User: The target is a Spx/MgsR family transcriptional regulator from Limosilactobacillus.

Target sequence: MILLYISVNSSSCRKARLWFNDHHISFTEHNVTSEGISRKQLLRIMGKTVNGTSDILCTRSNAYKSLKIRVNNLSFNDFVSLICRIPELLKTPIILTNDSIQIGFNQDEIRSFIPHNIRAEEIMDLERKSVV

Starting minibinder: MESRRSQFAEELMEELAEAGISVNLLDKIVRLRFESKDSEEISEAFREFLEQLQKSGAEDNEEAFEEVKKKIRELMRRLRRR

Predicted structure:
Amino acid sequence: MILLYISVNSSSCRKARLWFNDHHISFTEHNVTSEGISRKQLLRIMGKTVNGTSDILCTRSNAYKSLKIRVNNLSFNDFVSLICRIPELLKTPIILTNDSIQIGFNQDEIRSFIPHNIRAEEIMDLERKSVV
Amino acid sequence: MESRRSQFAEELMEELAEAGISVNLLDKIVRLRFESKDSEEISEAFREFLEQLQKSGAEDNEEAFEEVKKKIRELMRRLRRR
């Protein structure tokens, strides 16, 4: 099961969605802009990060640029609460499985979600369709 | 469904949040854990990291730091009983 956390008006999120659809890979969307993100969802994401909070902060967002505090001065609990209150601070897309996470869209890295030995025939079909 | 490592990682994040650690310490803990390749190696490396931070005086609150250490050790023991 692939869970795709997305925000509205994001070209990276649109690219990720199109990529999974083009490759016929099933996923469930969670729209962070309209639904927010729960504490439990965020802690699950945090547990899979390589560098912690810096991996998930959207430093380019207007919400981040408008912050009057430095995030590094927060307790982790206050950081989690802040993201839950202001979901625009969360970097998207986030592609989540039971065992892996990818934050942001990278066309090379996203290929890791193609099952290696189960999807070989499906990969061949997709490559044939892309020859036009 | 969810792997034991994924369940442990989520529980660890909850314990660290409840313990009141700083964002800076959280990020250091996550980076140290990522460098380990198995659960026992992760536990020992994580313990050593916490001891080094304590010696450096990087903790914001000594009581909270000790409570975090206790909870993390307990979680690691539960994972290792497998």

All structures and effects discussed here come from computer prediction rather than measurement.

What does N24→R do in the binder?

Reply: Predicted binding stays about the same. N24, on helix 2, only grazes the target's N72, and the longer, charged arginine does no more. The starting design stays.

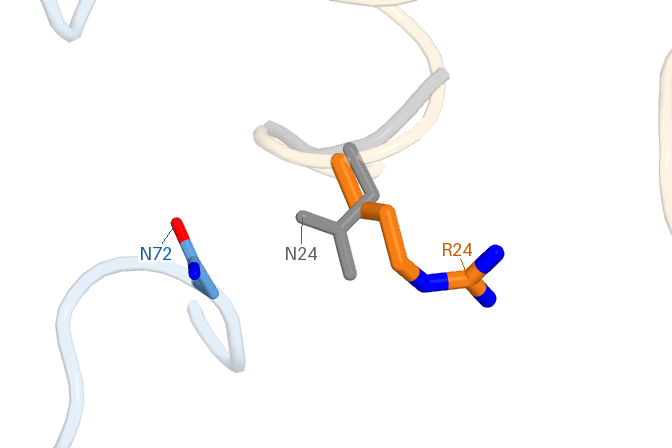
N24→R beside target N72, with the old side chain gray, the new one orange and target residues blue. Dashes in these pictures mark polar contacts in a single prediction; a bond that most other predictions lack is treated as absent in the text.

User: What about I21→H with S22→A?

Reply: The pair is predicted to weaken binding. In the loop between helices 1 and 2, H21 keeps the backbone hydrogen bond to target F76. Where S22 brushed target L74, S75 and F76, alanine rests against N73. Farther off, binder M1, S3 and S6 lose hydrogen bonds to target N98 and D99, which may outweigh the gains. Neither change is kept.

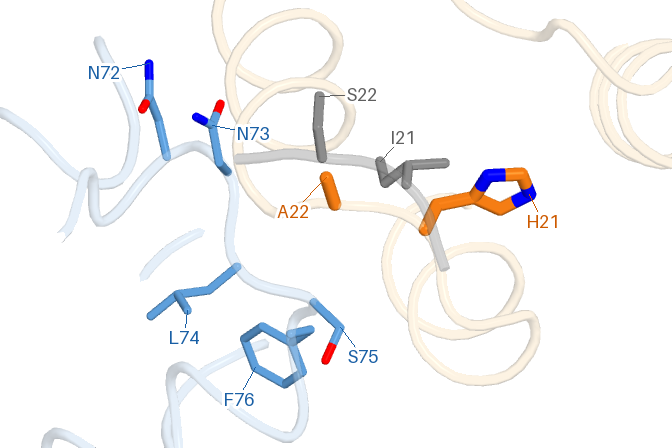
I21→H and S22→A near target N72 through F76.

User: And M13→Q with R33→A?

Reply: This mutant is predicted to bind far more weakly. M13, on helix 1, lies against target L43, M46, G47 and F76, whereas glutamine only hydrogen-bonds to the G47 backbone. On helix 2, alanine cannot make R33's bond to that backbone. Putting a polar group on a greasy patch is a plausible cost, though the two effects are not separated. Both are dropped.

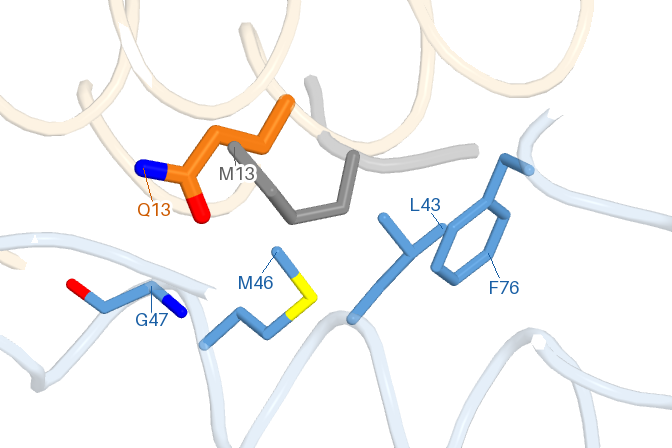
M13→Q with target L43, M46, G47 and F76.

User: How does V30→L fare?

Reply: It is expected to reduce affinity, so valine stays. V30, on helix 2, nestles against the target's V50, N51 and G52, while leucine only skims that loop. Binder R31 also loses its hydrogen bond to N51. Both side chains are hydrophobic, so shape is the likely problem.

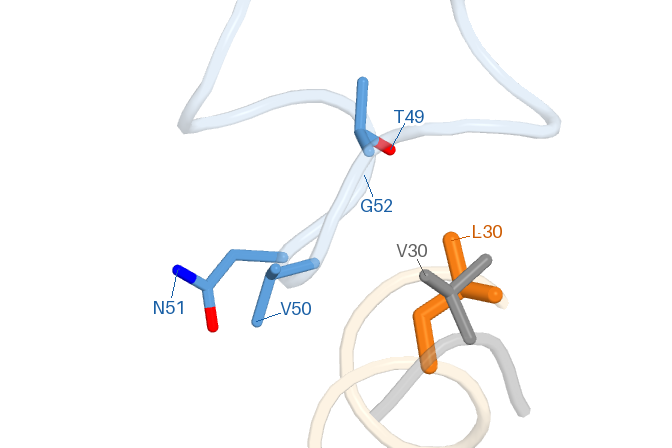
V30→L against target T49, V50, N51 and G52.

User: What happens with E2→L?

Reply: No real change in affinity is predicted. Near the binder's N-terminus, E2 hardly reaches target R44 and N98. Leucine does lean on R44, but with no evident benefit, and it is not kept.

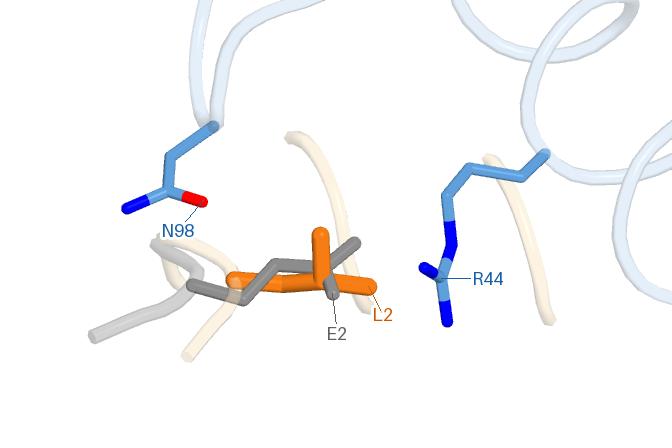
E2→L near target R44 and N98.

User: What about L26→V with F34→H?

Reply: Together they are predicted to strengthen binding, and this becomes the best design so far. Both lie on helix 2 and keep their partners, with V26 against target F76 and H34 against V50. Some contacts disappear, including binder E14's salt bridge to target R39. The smaller side chains may let the helix settle better, but the contacts don't explain the gain or show which change supplies it.

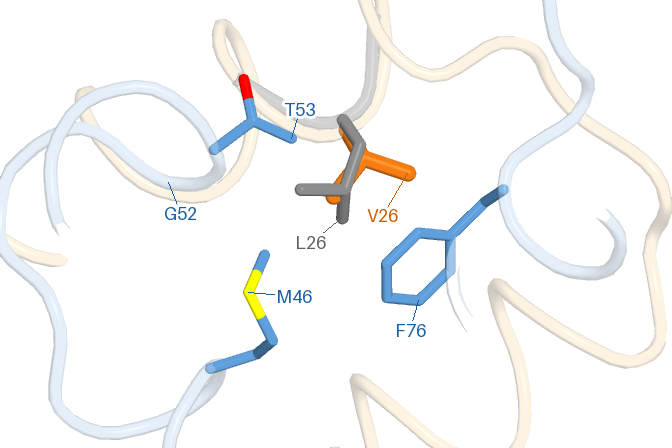
L26→V with target M46, G52, T53 and F76.

User: On that design, what do S3→R and A17→L do?

Reply: They are expected to hurt binding and are left out. In the N-terminal loop, residue 3 stays at the fringe of target N98 and D99. On helix 1, A17 touches only F76, while leucine also reaches L43, N77 and V80, and binder E14 loses contact with L43. Leucine may crowd the site, or arginine may add unwelcome charge.

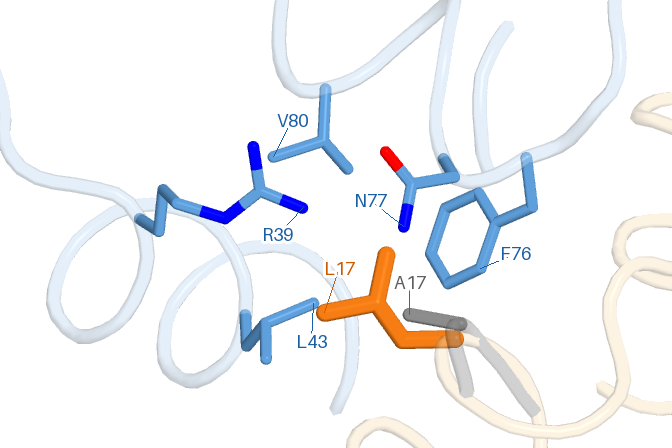
A17→L among target R39, L43, F76, N77 and V80.

User: And M1→I with E14→S?

Reply: Weaker binding is predicted, so neither carries forward. Residue 1 keeps its hydrogen bond to target N98, which uses the binder's backbone. On helix 1, E14 rests on target L43, which the short serine scarcely reaches. Losing that contact and a negative charge near target K40 could explain the result, though isoleucine may contribute.

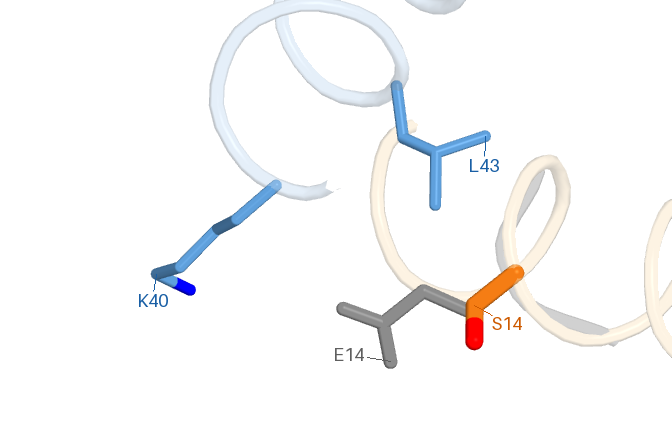
E14→S beside target K40 and L43.

User: What does E15→K do?

Reply: It is expected to enhance affinity, and it joins V26 and H34 in the best design so far. Neither glutamate nor lysine at this helix 1 position has a lasting target contact. Elsewhere, binder V30 regains its packing against target V50 and H34 hydrogen-bonds to the T49 backbone, while R31 loses its bond to N51. The effect seems indirect, perhaps through charge balance along a glutamate-rich helix.

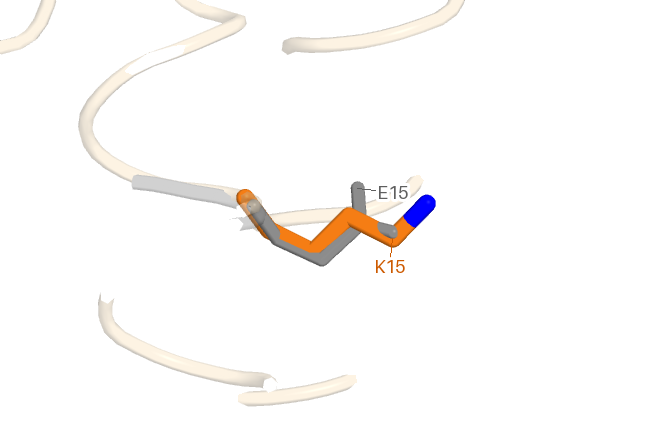
E15→K, with no target residue close enough to show.

User: What if N24→R is combined with V30→I?

Reply: The mutant is predicted to bind more weakly and is set aside. R24 now hydrogen-bonds to target N73, but isoleucine keeps only G52 of valine's partners, losing V50 and N51. Binder R33 and H34 also lose their bonds to the target's T49 backbone. Since N24→R alone was neutral in the starting design, isoleucine is the likelier cause.

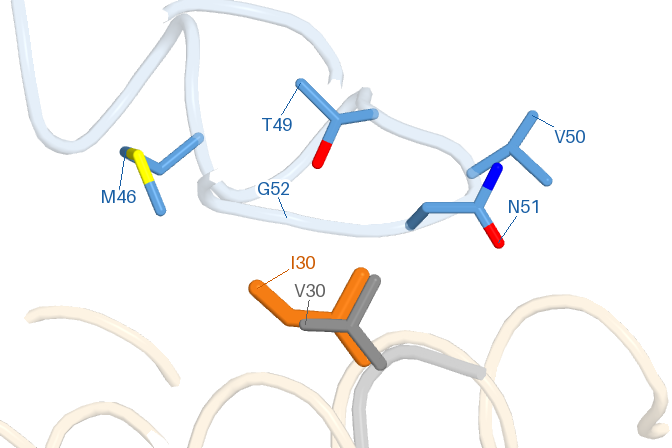
V30→I with target M46 and T49 through G52.

User: And V30→W?

Reply: Affinity is expected to stay about level. Tryptophan gives up target V50 but lies against G47, N51 and G52, and hydrogen-bonds to the backbone of M46 and T49. Binder M13 and E14 lose contact with target L43. The ring's NH offers a bond that leucine and isoleucine cannot, which may offset the disturbance, so size alone does not seem to govern this position. Valine remains.

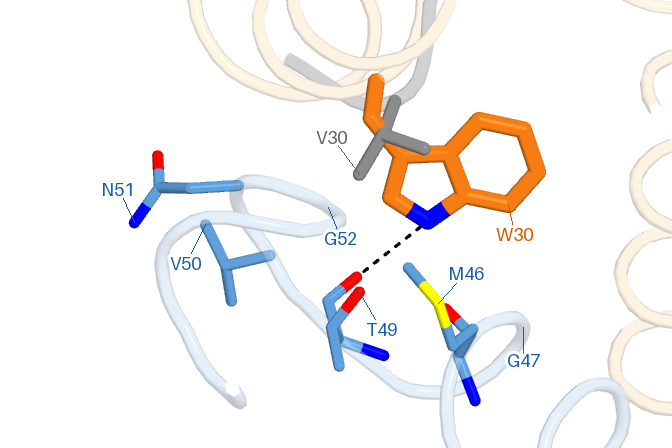
V30→W with target M46, G47 and T49 through G52.

User: How about G20→Q with V23→Y?

Reply: These are predicted to weaken binding sharply, and both are discarded. Loop residue 20 just brushes target S75 either way. V23, on helix 2, sits against target T53, N72, L74 and F79; tyrosine adds V71, F76 and a hydrogen bond to the N72 backbone. However, binder E2 loses its salt bridge to target K48, and V30 slips off V50. The ring may wedge the binder out of position, or the loop may need glycine's flexibility.

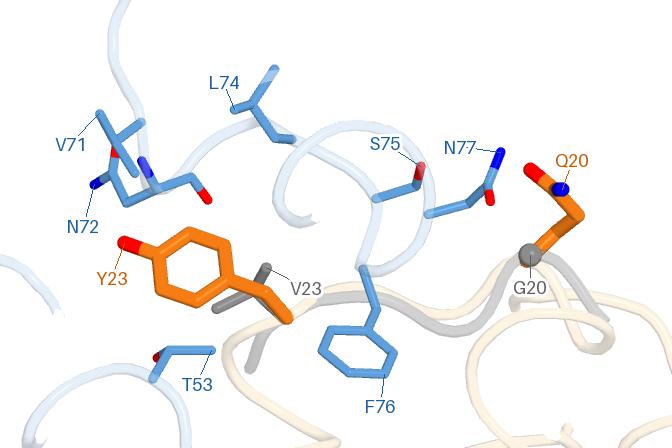
G20→Q and V23→Y near target T53, V71, N72, L74, S75 and F76.

User: What does D38→S do?

Reply: It is expected neither to help nor to hurt. This loop position makes no stable target contact with either side chain. Binder R33 loses its bond to the target's T49 backbone at no apparent cost. D38 stays.

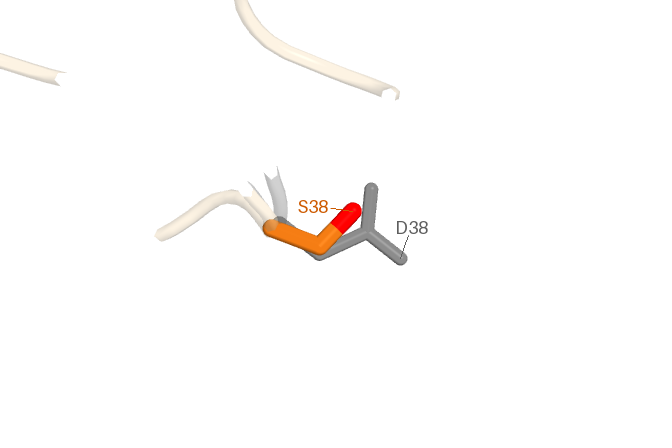
D38→S, with no target residue near enough to show.

User: And E10→F with R33→M?

Reply: The mutant is predicted to bind about as tightly, and is not adopted. On helix 1, E10 forms a salt bridge with target K40 and leans on R44; phenylalanine instead lies along K40, L43 and R44, whose carbon chains can suit a ring. Methionine loses R33's hydrogen bonds to the G47 and T49 backbone. The changes may offset each other, but R33 looks replaceable, hinting that M13→Q drove the earlier large loss.

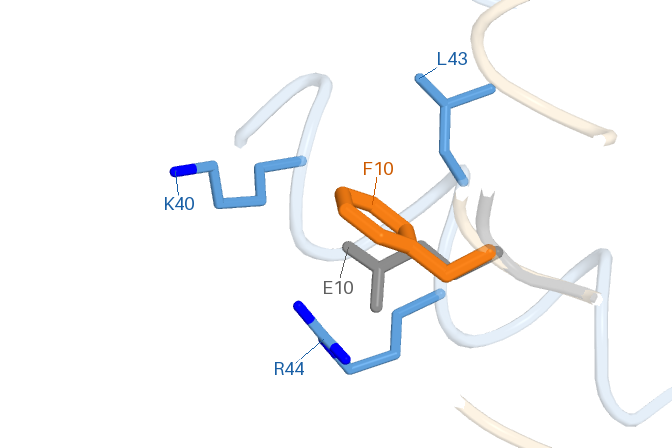
E10→F against target K40, L43 and R44.

User: What about E2→T with I21→V?

Reply: Predicted affinity hardly moves, so the best design so far stands. In that design E2 forms salt bridges with target R44 and K48, which threonine gives up. V21 retains the backbone hydrogen bond to target F76. This suggests that those salt bridges are dispensable and that position 21 accepts a smaller hydrophobic residue.

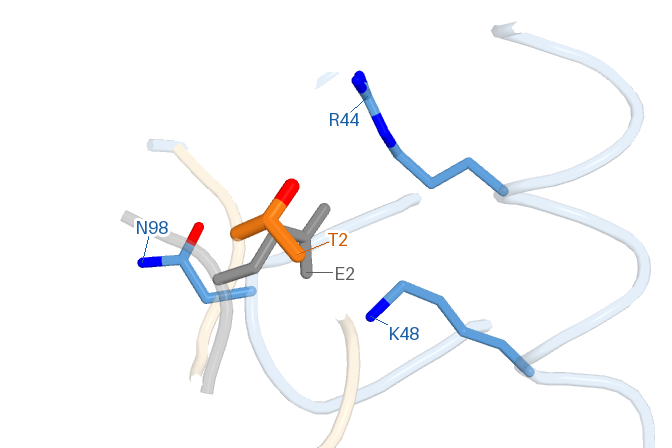
E2→T near target R44, K48 and N98.

User: What happens with L16→N?

Reply: It is expected to reduce affinity greatly and is not kept. L16, on helix 1, has only glancing contact with target F76, and asparagine has no consistent contact. Yet the binder shifts on the target: M1 loses its bond to N98, E2 loses its salt bridges, and binder F46 and L53 now meet target G47 and R39. Leucine may support the binder's own hydrophobic core, a job that suits polar asparagine poorly.

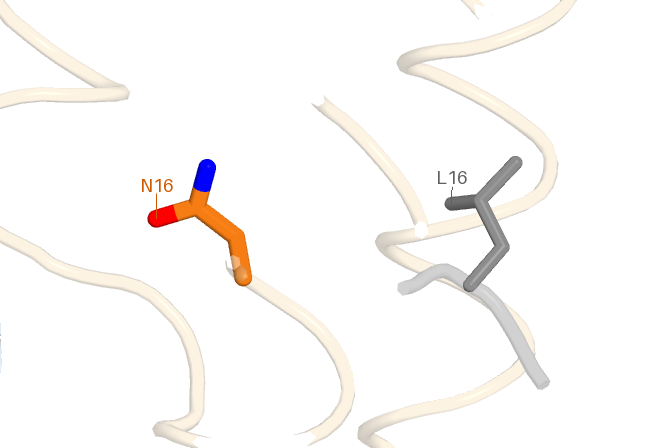
L16→N with the old binder laid onto the new pose and no target residue close enough to show.

User: Which design is best overall?

Reply: The one carrying E15→K, L26→V and F34→H. It is predicted to bind much more tightly than the starting design, and its interface is modelled with confidence.

Final sequence: MESRRSQFAEELMEKLAEAGISVNLVDKIVRLRHESKDSEEISEAFREFLEQLQKSGAEDNEEAFEEVKKKIRELMRRLRRR

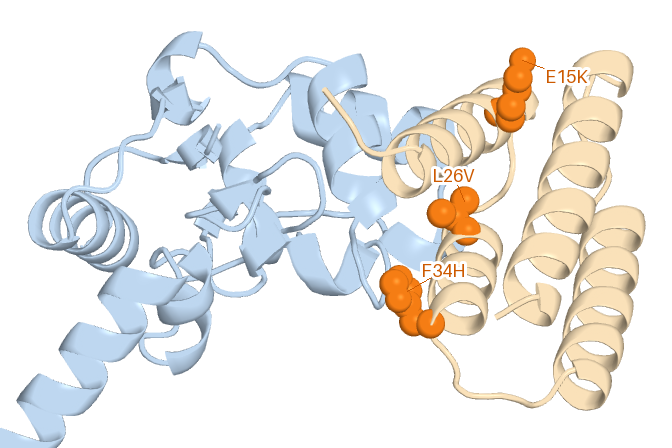
The final complex, with the target pale blue, the binder pale orange and the changed side chains as orange spheres.

User: What does this target want from a binder?

Reply: The predictions favor methionine at binder position 13, covering target L43, M46, G47 and F76, with compact hydrophobic residues nearby: A17 and V26 against F76, V23 against L74 and F79, and V30 against the V50–G52 loop.

Hydrogen bonds surround this center. The backbones of binder residues 21 and 23 pair with target F76 and L74, D27 bonds to T53, H34 to T49, and the N-terminal residues to N98 and D99. Glutamates face the target's basic K40, R44 and K48, though those at positions 2 and 10 appear replaceable. Away from direct contact, the predictions favor lysine at 15 and leucine at 16.

They argue against asparagine at 16 and leucine at 30. Less certainly, because these came in pairs, they disfavor glutamine at 13, serine at 14, isoleucine at 30, and bulkier residues at 17 and 23, even where the extra bulk touches more of the target.